The target is the N,N'-diacetylchitobiose-specific phosphotransferase enzyme IIA component.

Target sequence: MEDLETIIMELLVNAGSARSSALTALQLARKGDFAAAEQAMAESHEFVKHAHKIQTQLIGLDEGSGKLPVNLITVHSQDHLMNAMVIQDLATDMIELYRRIPQ

Starting nanobody, numbered sequentially along the chain: EVQLLESGGGLVQPGGSLRLSCAASGFVFSNFPMYWVRQAPGKGPEWVSTIMENPSETYYADSVKGRFTISRDNSKNTLYLQMNSLRAEDTAVYYCAKAGLDPSGTVKEYRGQGTLVTVSS

Here is the predicted structure of the unmutated complex.
């Protein structure tokens, strides 16, 4: 990663991929395919894990050299990551509800 | 398996235009962010543009902002890059890409074979 712009774009891509995989998991659970839903949730968690590593890089770049500039794109990338994590939490509970519905 | 196939590259004069296409298969295209990366001769890969799963949400590197437009057609599983006002420094192999997981579960960049864009007088 050569610059801040590229780091933020990688964060956006991984956060978006995490959200997408979690929503896919929910769609699979709605259809009764719980094995595939669990796999999609596991993939979602791997994308969040990678996004957190990127977030740690951003925190490290700010250390000791002055504050990292805060702009709308930086804040927006954090919004995407937070949305992915919220969607993961909700999808987990909703998948459990689908498991308990008689088929 | 994820398959990405770029096309539309070629030789063009400075100030010219090209439209790149990327045919995608092996995943639910409409669910995933997609992006373009380019690699100029003797240089490392450089991010160009990203489009989110919401097609109205797009991002551009400063070097291409105002000249390039990323878009997607989810009904055709196709990613596009419209390149206008091309400059010699835009000469590169262009790859469409997505984040994915390798067999060990590690996040990796998946990209196609690339399409060569040459901007020369």
């Amino acid at each position: 990663m050569e610059d801040l712009e590229t780091i933020i774009m990688e964060l956006l891509v991984n956060a978006g991929s995490a959200r997408s995989s979690a929503l896919t998991a929910l769609q699979l659970a709605r259809k009764g395919d719980f094995a595939a839903a669990e796999q999609a949730m596991a993939e979602s968690h791997e994308f969040v894990k990678h996004a957190h590593k990127i977030q740690t890089q951003l925190i490290g770049l700010d250390e000791g050299s002055g504050k990292l500039p805060v702009n709308l794109i930086t804040v927006h990338s954090q919004d995407h990551l937070m949305n992915a994590m919220v969607i993961q939490d909700l999808a987990t509970d909703m998948i459990e509800l689908y498991r308990r519905i008689p088929q | 398996e994820v398959q990405l196939l770029e096309s539309g590259g070629g030789l063009v004069q400075p100030g010219g235009s090209l439209r790149l296409s990327c045919a995608a298969s092996g995943f639910v295209f409409s669910n995933f962010p997609m992006y373009w990366v380019r690699q100029a001769p003797g240089k490392g890969p450089e991010w160009v543009s990203t489009i989110m799963e919401n097609p109205s949400e797009t991002y551009y590197a400063d070097s291409v902002k105002g000249r390039f437009t990323i878009s997607r057609d989810n009904s055709k599983n196709t990613l596009y890059l419209q390149m206008n006002s091309l400059r010699a420094e835009d000469t590169a192999v262009y790859y469409c890409a997505k984040a994915g997981l390798d067999p060990s579960g590690t996040v990796k960049e998946y990209r196609g074979q690339g399409t060569l864009v040459t901007v020369s007088s």

Nothing was measured in a lab: the structures and the effect of every mutation were computer predictions.

In simulations of the complex, the first mutant, G100->Y, was predicted to bind less favorably than the starting design. The glycine, in the binder's CDR3 loop, only grazed the target's F47, and the much larger tyrosine did no more. The contacts did not explain the loss, though the loop may have needed glycine's flexibility.

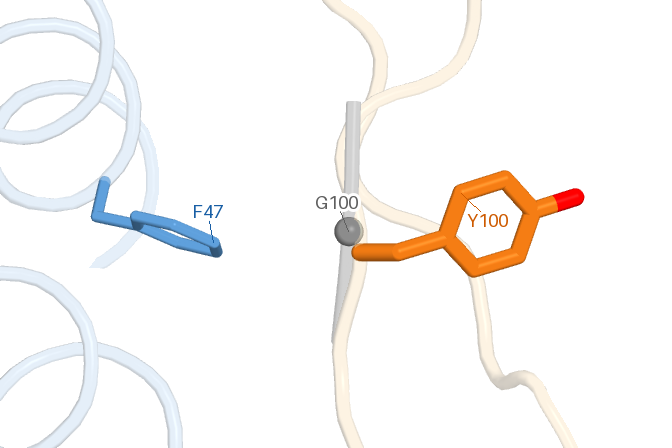
G100->Y beside F47, with the old side chain in gray, the new one in orange and the target in blue. Dashes in these pictures mark polar contacts in a single prediction; the text counts only contacts that most of the models share.

With F32->Y in CDR1, binding was expected to stay about the same. The ring still rested on the target's S17, and it added contact with S20 and a hydrogen bond to S21. Elsewhere, the binder's Y59 came away from the target's M9, which may have offset those gains.

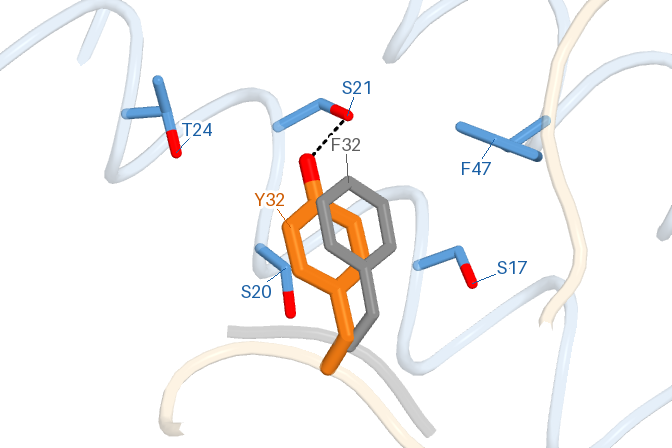
F32->Y with the target's S17, S20 and S21.

For P33->N, also in CDR1, predicted binding was steady. Proline lay against the target's V13 and G16. Asparagine gave up G16 but stayed on V13 and hydrogen-bonded to its backbone, apparently an even trade.

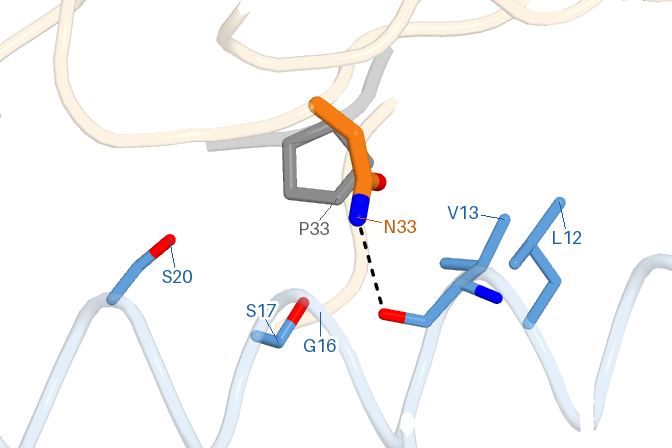
P33->N near the target's V13 and G16.

Changing CDR3 by L101->V tightened the binder's modelled grip. Like leucine, valine sat against the target's E43, E46 and F47, while the binder's V107 gained contact with E46. The shorter side chain may have let the loop settle closer to the helix. This mutant became the best design so far.

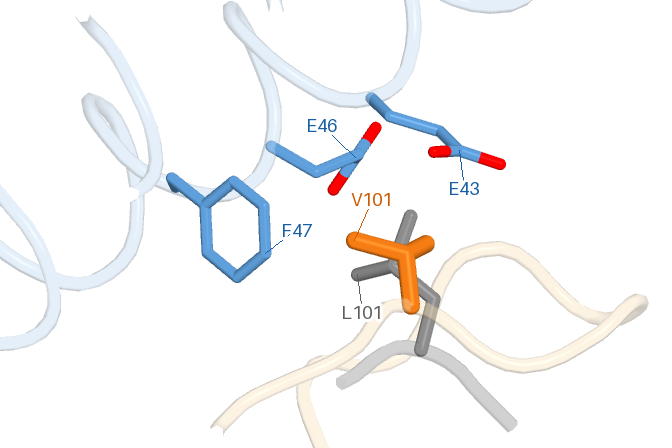
L101->V against the target's E43, E46 and F47.

Predicted affinity after N31->S, made on that new background, was essentially unchanged. This CDR1 position kept its backbone hydrogen bond to the target's S20 but lost asparagine's bond to T24. That bond seemed to be worth little, as is common when water can serve as an alternative partner.

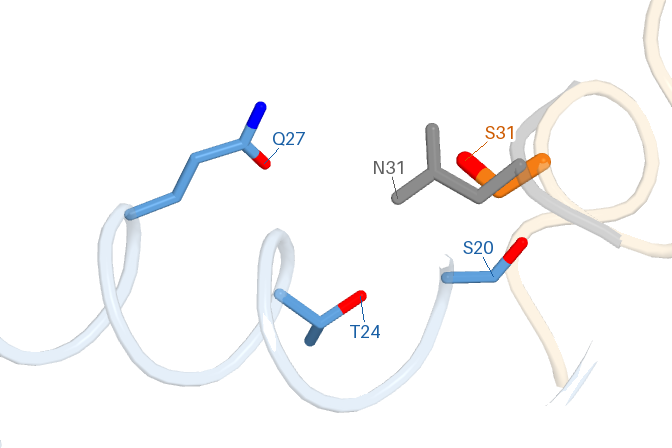
N31->S with the target's S20, T24 and Q27.

The double mutant P33->Y + A99->S was computed to bind far less favorably than the best design so far. Tyrosine kept proline's contacts with the target's V13 and G16, reached L12 and hydrogen-bonded to H80. In CDR3, serine only skimmed the target, as alanine had. Meanwhile, the binder's F32 lost the target's S17, and the binder's E57 lost its bond to H80. The bulky ring may have displaced its neighbors, but neither mutation was tried alone.

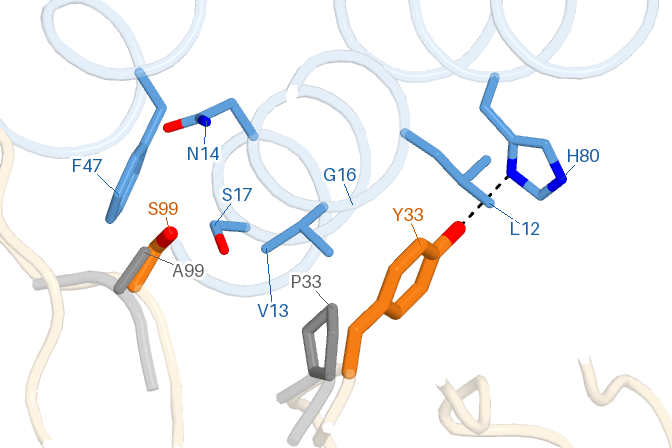
P33->Y + A99->S among the target's L12, V13, G16, F47 and H80.

When Y59->L was applied in CDR2, the predicted hold on the target stayed much as it was. Leucine preserved the packing against the target's L12 and I73 but could not form tyrosine's hydrogen bond to H76. Covering the hydrophobic patch appeared to matter more than that bond.

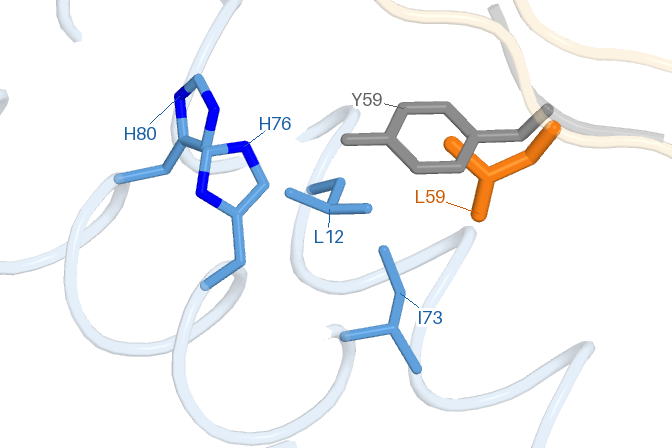
Y59->L beside the target's L12, I73 and H76.

For Y59->W, computed binding was level with the best design so far. Tryptophan also covered the target's L12 and I73, and leaned on H76 in place of the hydrogen bond. The larger ring brought no clear benefit, and tyrosine stayed.

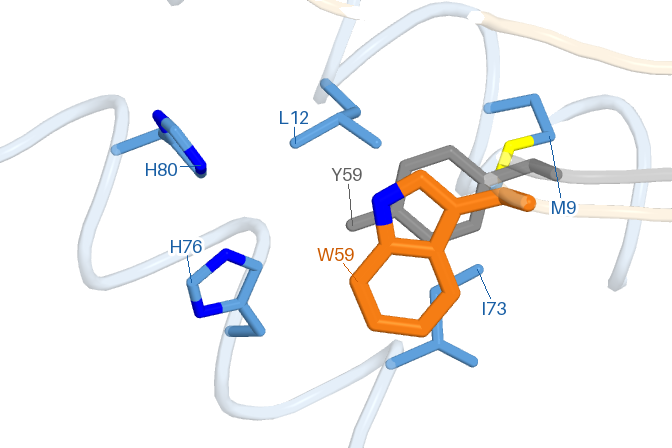
Y59->W with the target's L12, I73 and H76.

The mutation N31->L strengthened the binder's predicted grip. The backbone bond to the target's S20 survived, and leucine exchanged the bond to T24 for packing against S20 and L23. Nonpolar contact seemed to suit this stretch of helix better than asparagine or serine did. In CDR2, M52 also settled against the target's H80, and E53 against the target's R19. L31 was carried forward alongside V101.

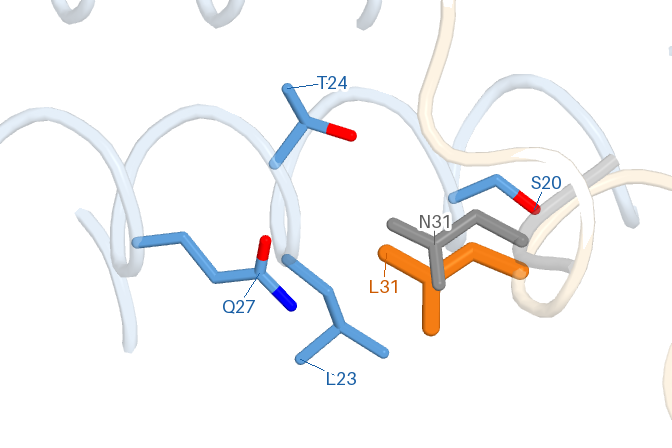
N31->L next to the target's S20, L23 and T24.

Expected affinity after E53->R + G105->P was sharply reduced. The binder's E53 had formed a salt bridge with the target's R19, while G105 in CDR3 had only brushed the target's E46. The mutant could not be placed reliably on the target, so there were no new contacts to read. Arginine may have repelled R19, or proline may have distorted the loop, and the pair left those possibilities entangled.

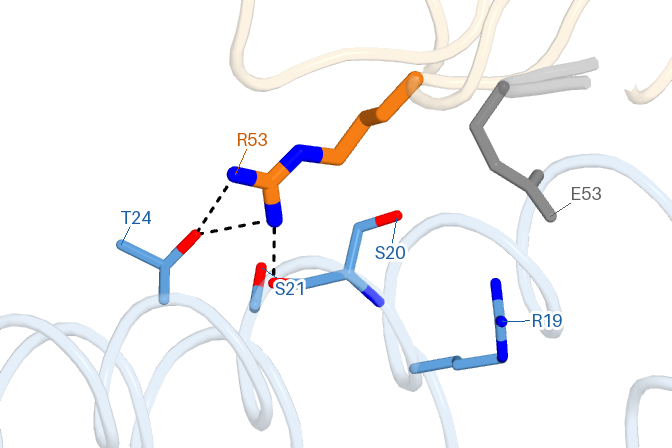
E53->R with the target's R19, S20, S21 and T24.

In the modelled complex, V101->H bound far less favorably than the best design so far. Histidine still met the target's E46 and F47 but lost E43. Taken with the earlier leucine, this suggested a site better suited to a compact aliphatic side chain than to a longer one or a polar ring.

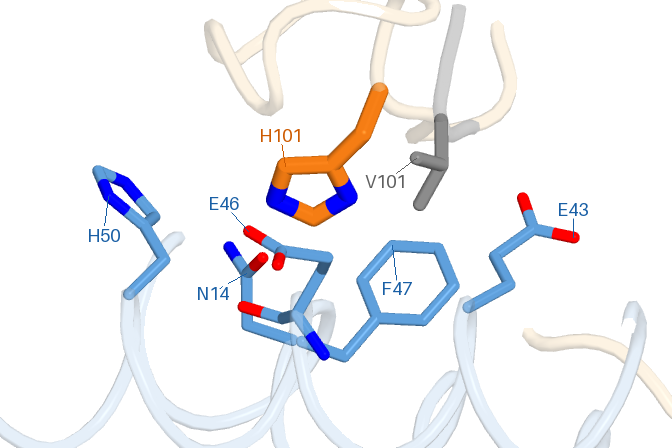
V101->H near the target's E43, E46 and F47.

With G105->Y, binding was predicted to remain about the same. Tyrosine turned glycine's glancing contact with the target's E46 into fuller packing, but the binder's M52 slipped off the target's H80. There seemed to be room for a ring here, with no net reward.

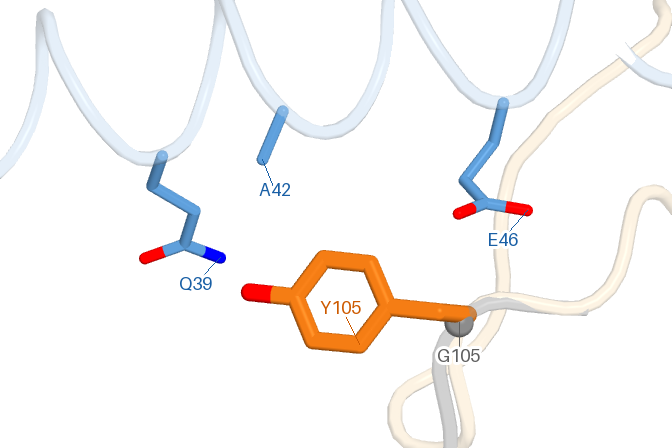
G105->Y beside the target's Q39, A42 and E46.

For P33->S, predicted binding was lower. Proline had rested on the target's G16, whereas serine made only faint contact with V13, S17 and S20. The binder's L31 and F32 lost their packing on the target's S20 and S17, respectively, although its Y59 gained a hydrogen bond to the target's H76. Unlike proline or asparagine, serine may have offered too little contact to keep CDR1 seated.

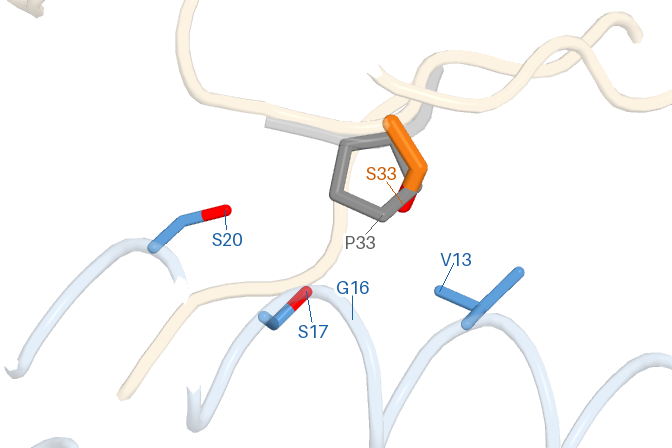
P33->S with the target's V13, G16, S17 and S20.

Altering the binder by A99->F left its computed grip about where it had been. Alanine by then sat against the target's F47, and phenylalanine lay against E10, V13 and N14 instead. Swapping one patch for another apparently gained nothing, so alanine remained.

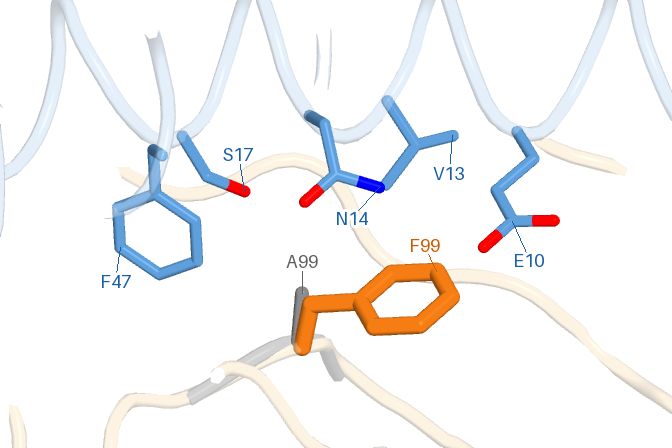
A99->F among the target's E10, V13, N14 and F47.

Modelled affinity fell after E57->Y in CDR2. Glutamate had nestled against the target's H76 and hydrogen-bonded to both H76 and H80. Tyrosine scarcely reached H76, and the binder's M52 lost H80 as well. A carboxylate can accept bonds from two histidines at once, a job the tyrosine probably could not take over.

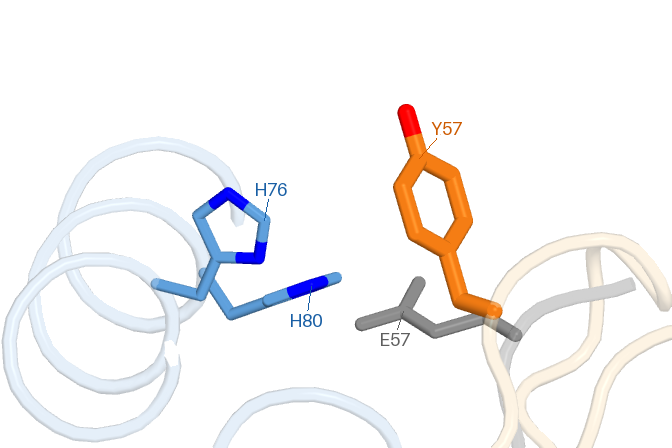
E57->Y next to the target's H76 and H80.

The mutant carrying T50->V + E53->Y, both in CDR2, was predicted to bind more favorably than the best design so far. Threonine had hardly touched the target's V13, while the similarly sized but nonpolar valine packed against M9 and V13. Tyrosine gave up the salt bridge to the target's R19 but still lay along it, reached G16 and hydrogen-bonded to H80. The binder's framework residue W47 also shifted from the target's E5 to T6, E10 and V13. Broader packing plausibly outweighed the lost charge pair, though neither mutation could be credited alone. Both were kept.

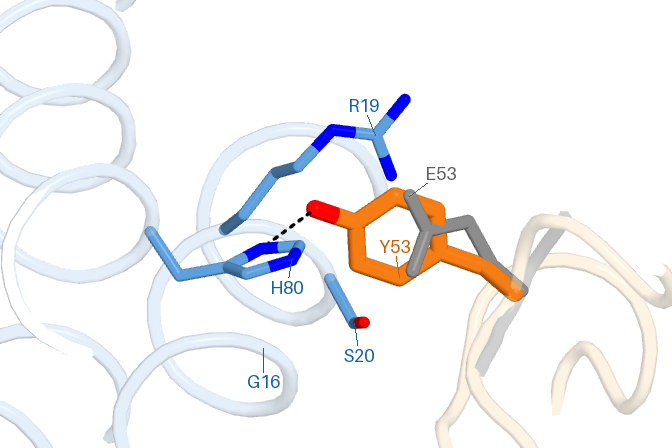
E53->Y with the target's G16, R19, S20 and H80.

The best design overall carried N31->L + T50->V + E53->Y + L101->V. It had a confidently modelled interface and was predicted to bind far better than the start.

Final sequence: EVQLLESGGGLVQPGGSLRLSCAASGFVFSLFPMYWVRQAPGKGPEWVSVIMYNPSETYYADSVKGRFTISRDNSKNTLYLQMNSLRAEDTAVYYCAKAGVDPSGTVKEYRGQGTLVTVSS

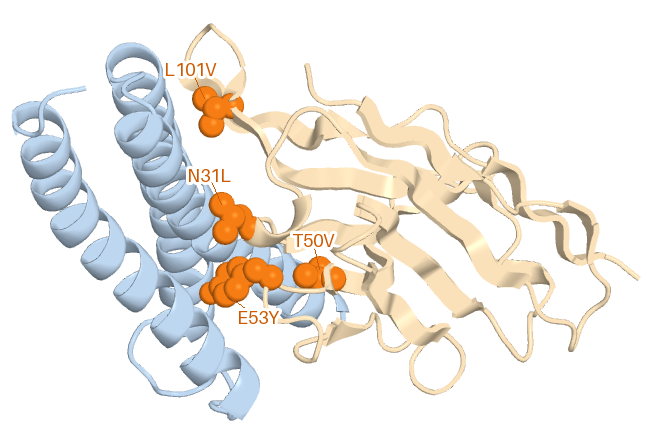
The final complex, with the target in pale blue, the binder in pale orange and the side chains that differ from the start as orange spheres.

Against this helical surface, the predictions favored snug, largely nonpolar packing. That meant leucine at binder position 31 against the target's L23, and compact valine at 101 against the target's E43, E46 and F47. Valine at 50 and tyrosine at 53 were favored as a pair, the first on the target's M9 and V13, the second on G16, R19 and H80. Binder position 59 accepted tyrosine, leucine or tryptophan over the target's L12 and I73, and position 33 accepted proline or asparagine near the target's V13. The polar contact with the clearest support was the binder's E57 bridging the target's H76 and H80.

The predictions argued against tyrosine at binder position 57 or 100, serine at 33 and especially histidine at 101. They also weighed heavily against the pairs P33->Y + A99->S and E53->R + G105->P. Extra bulk at 32, 59, 99 or 105 made new contacts without improving predicted binding, so each added contact had to be judged against what the rest of the interface gave up.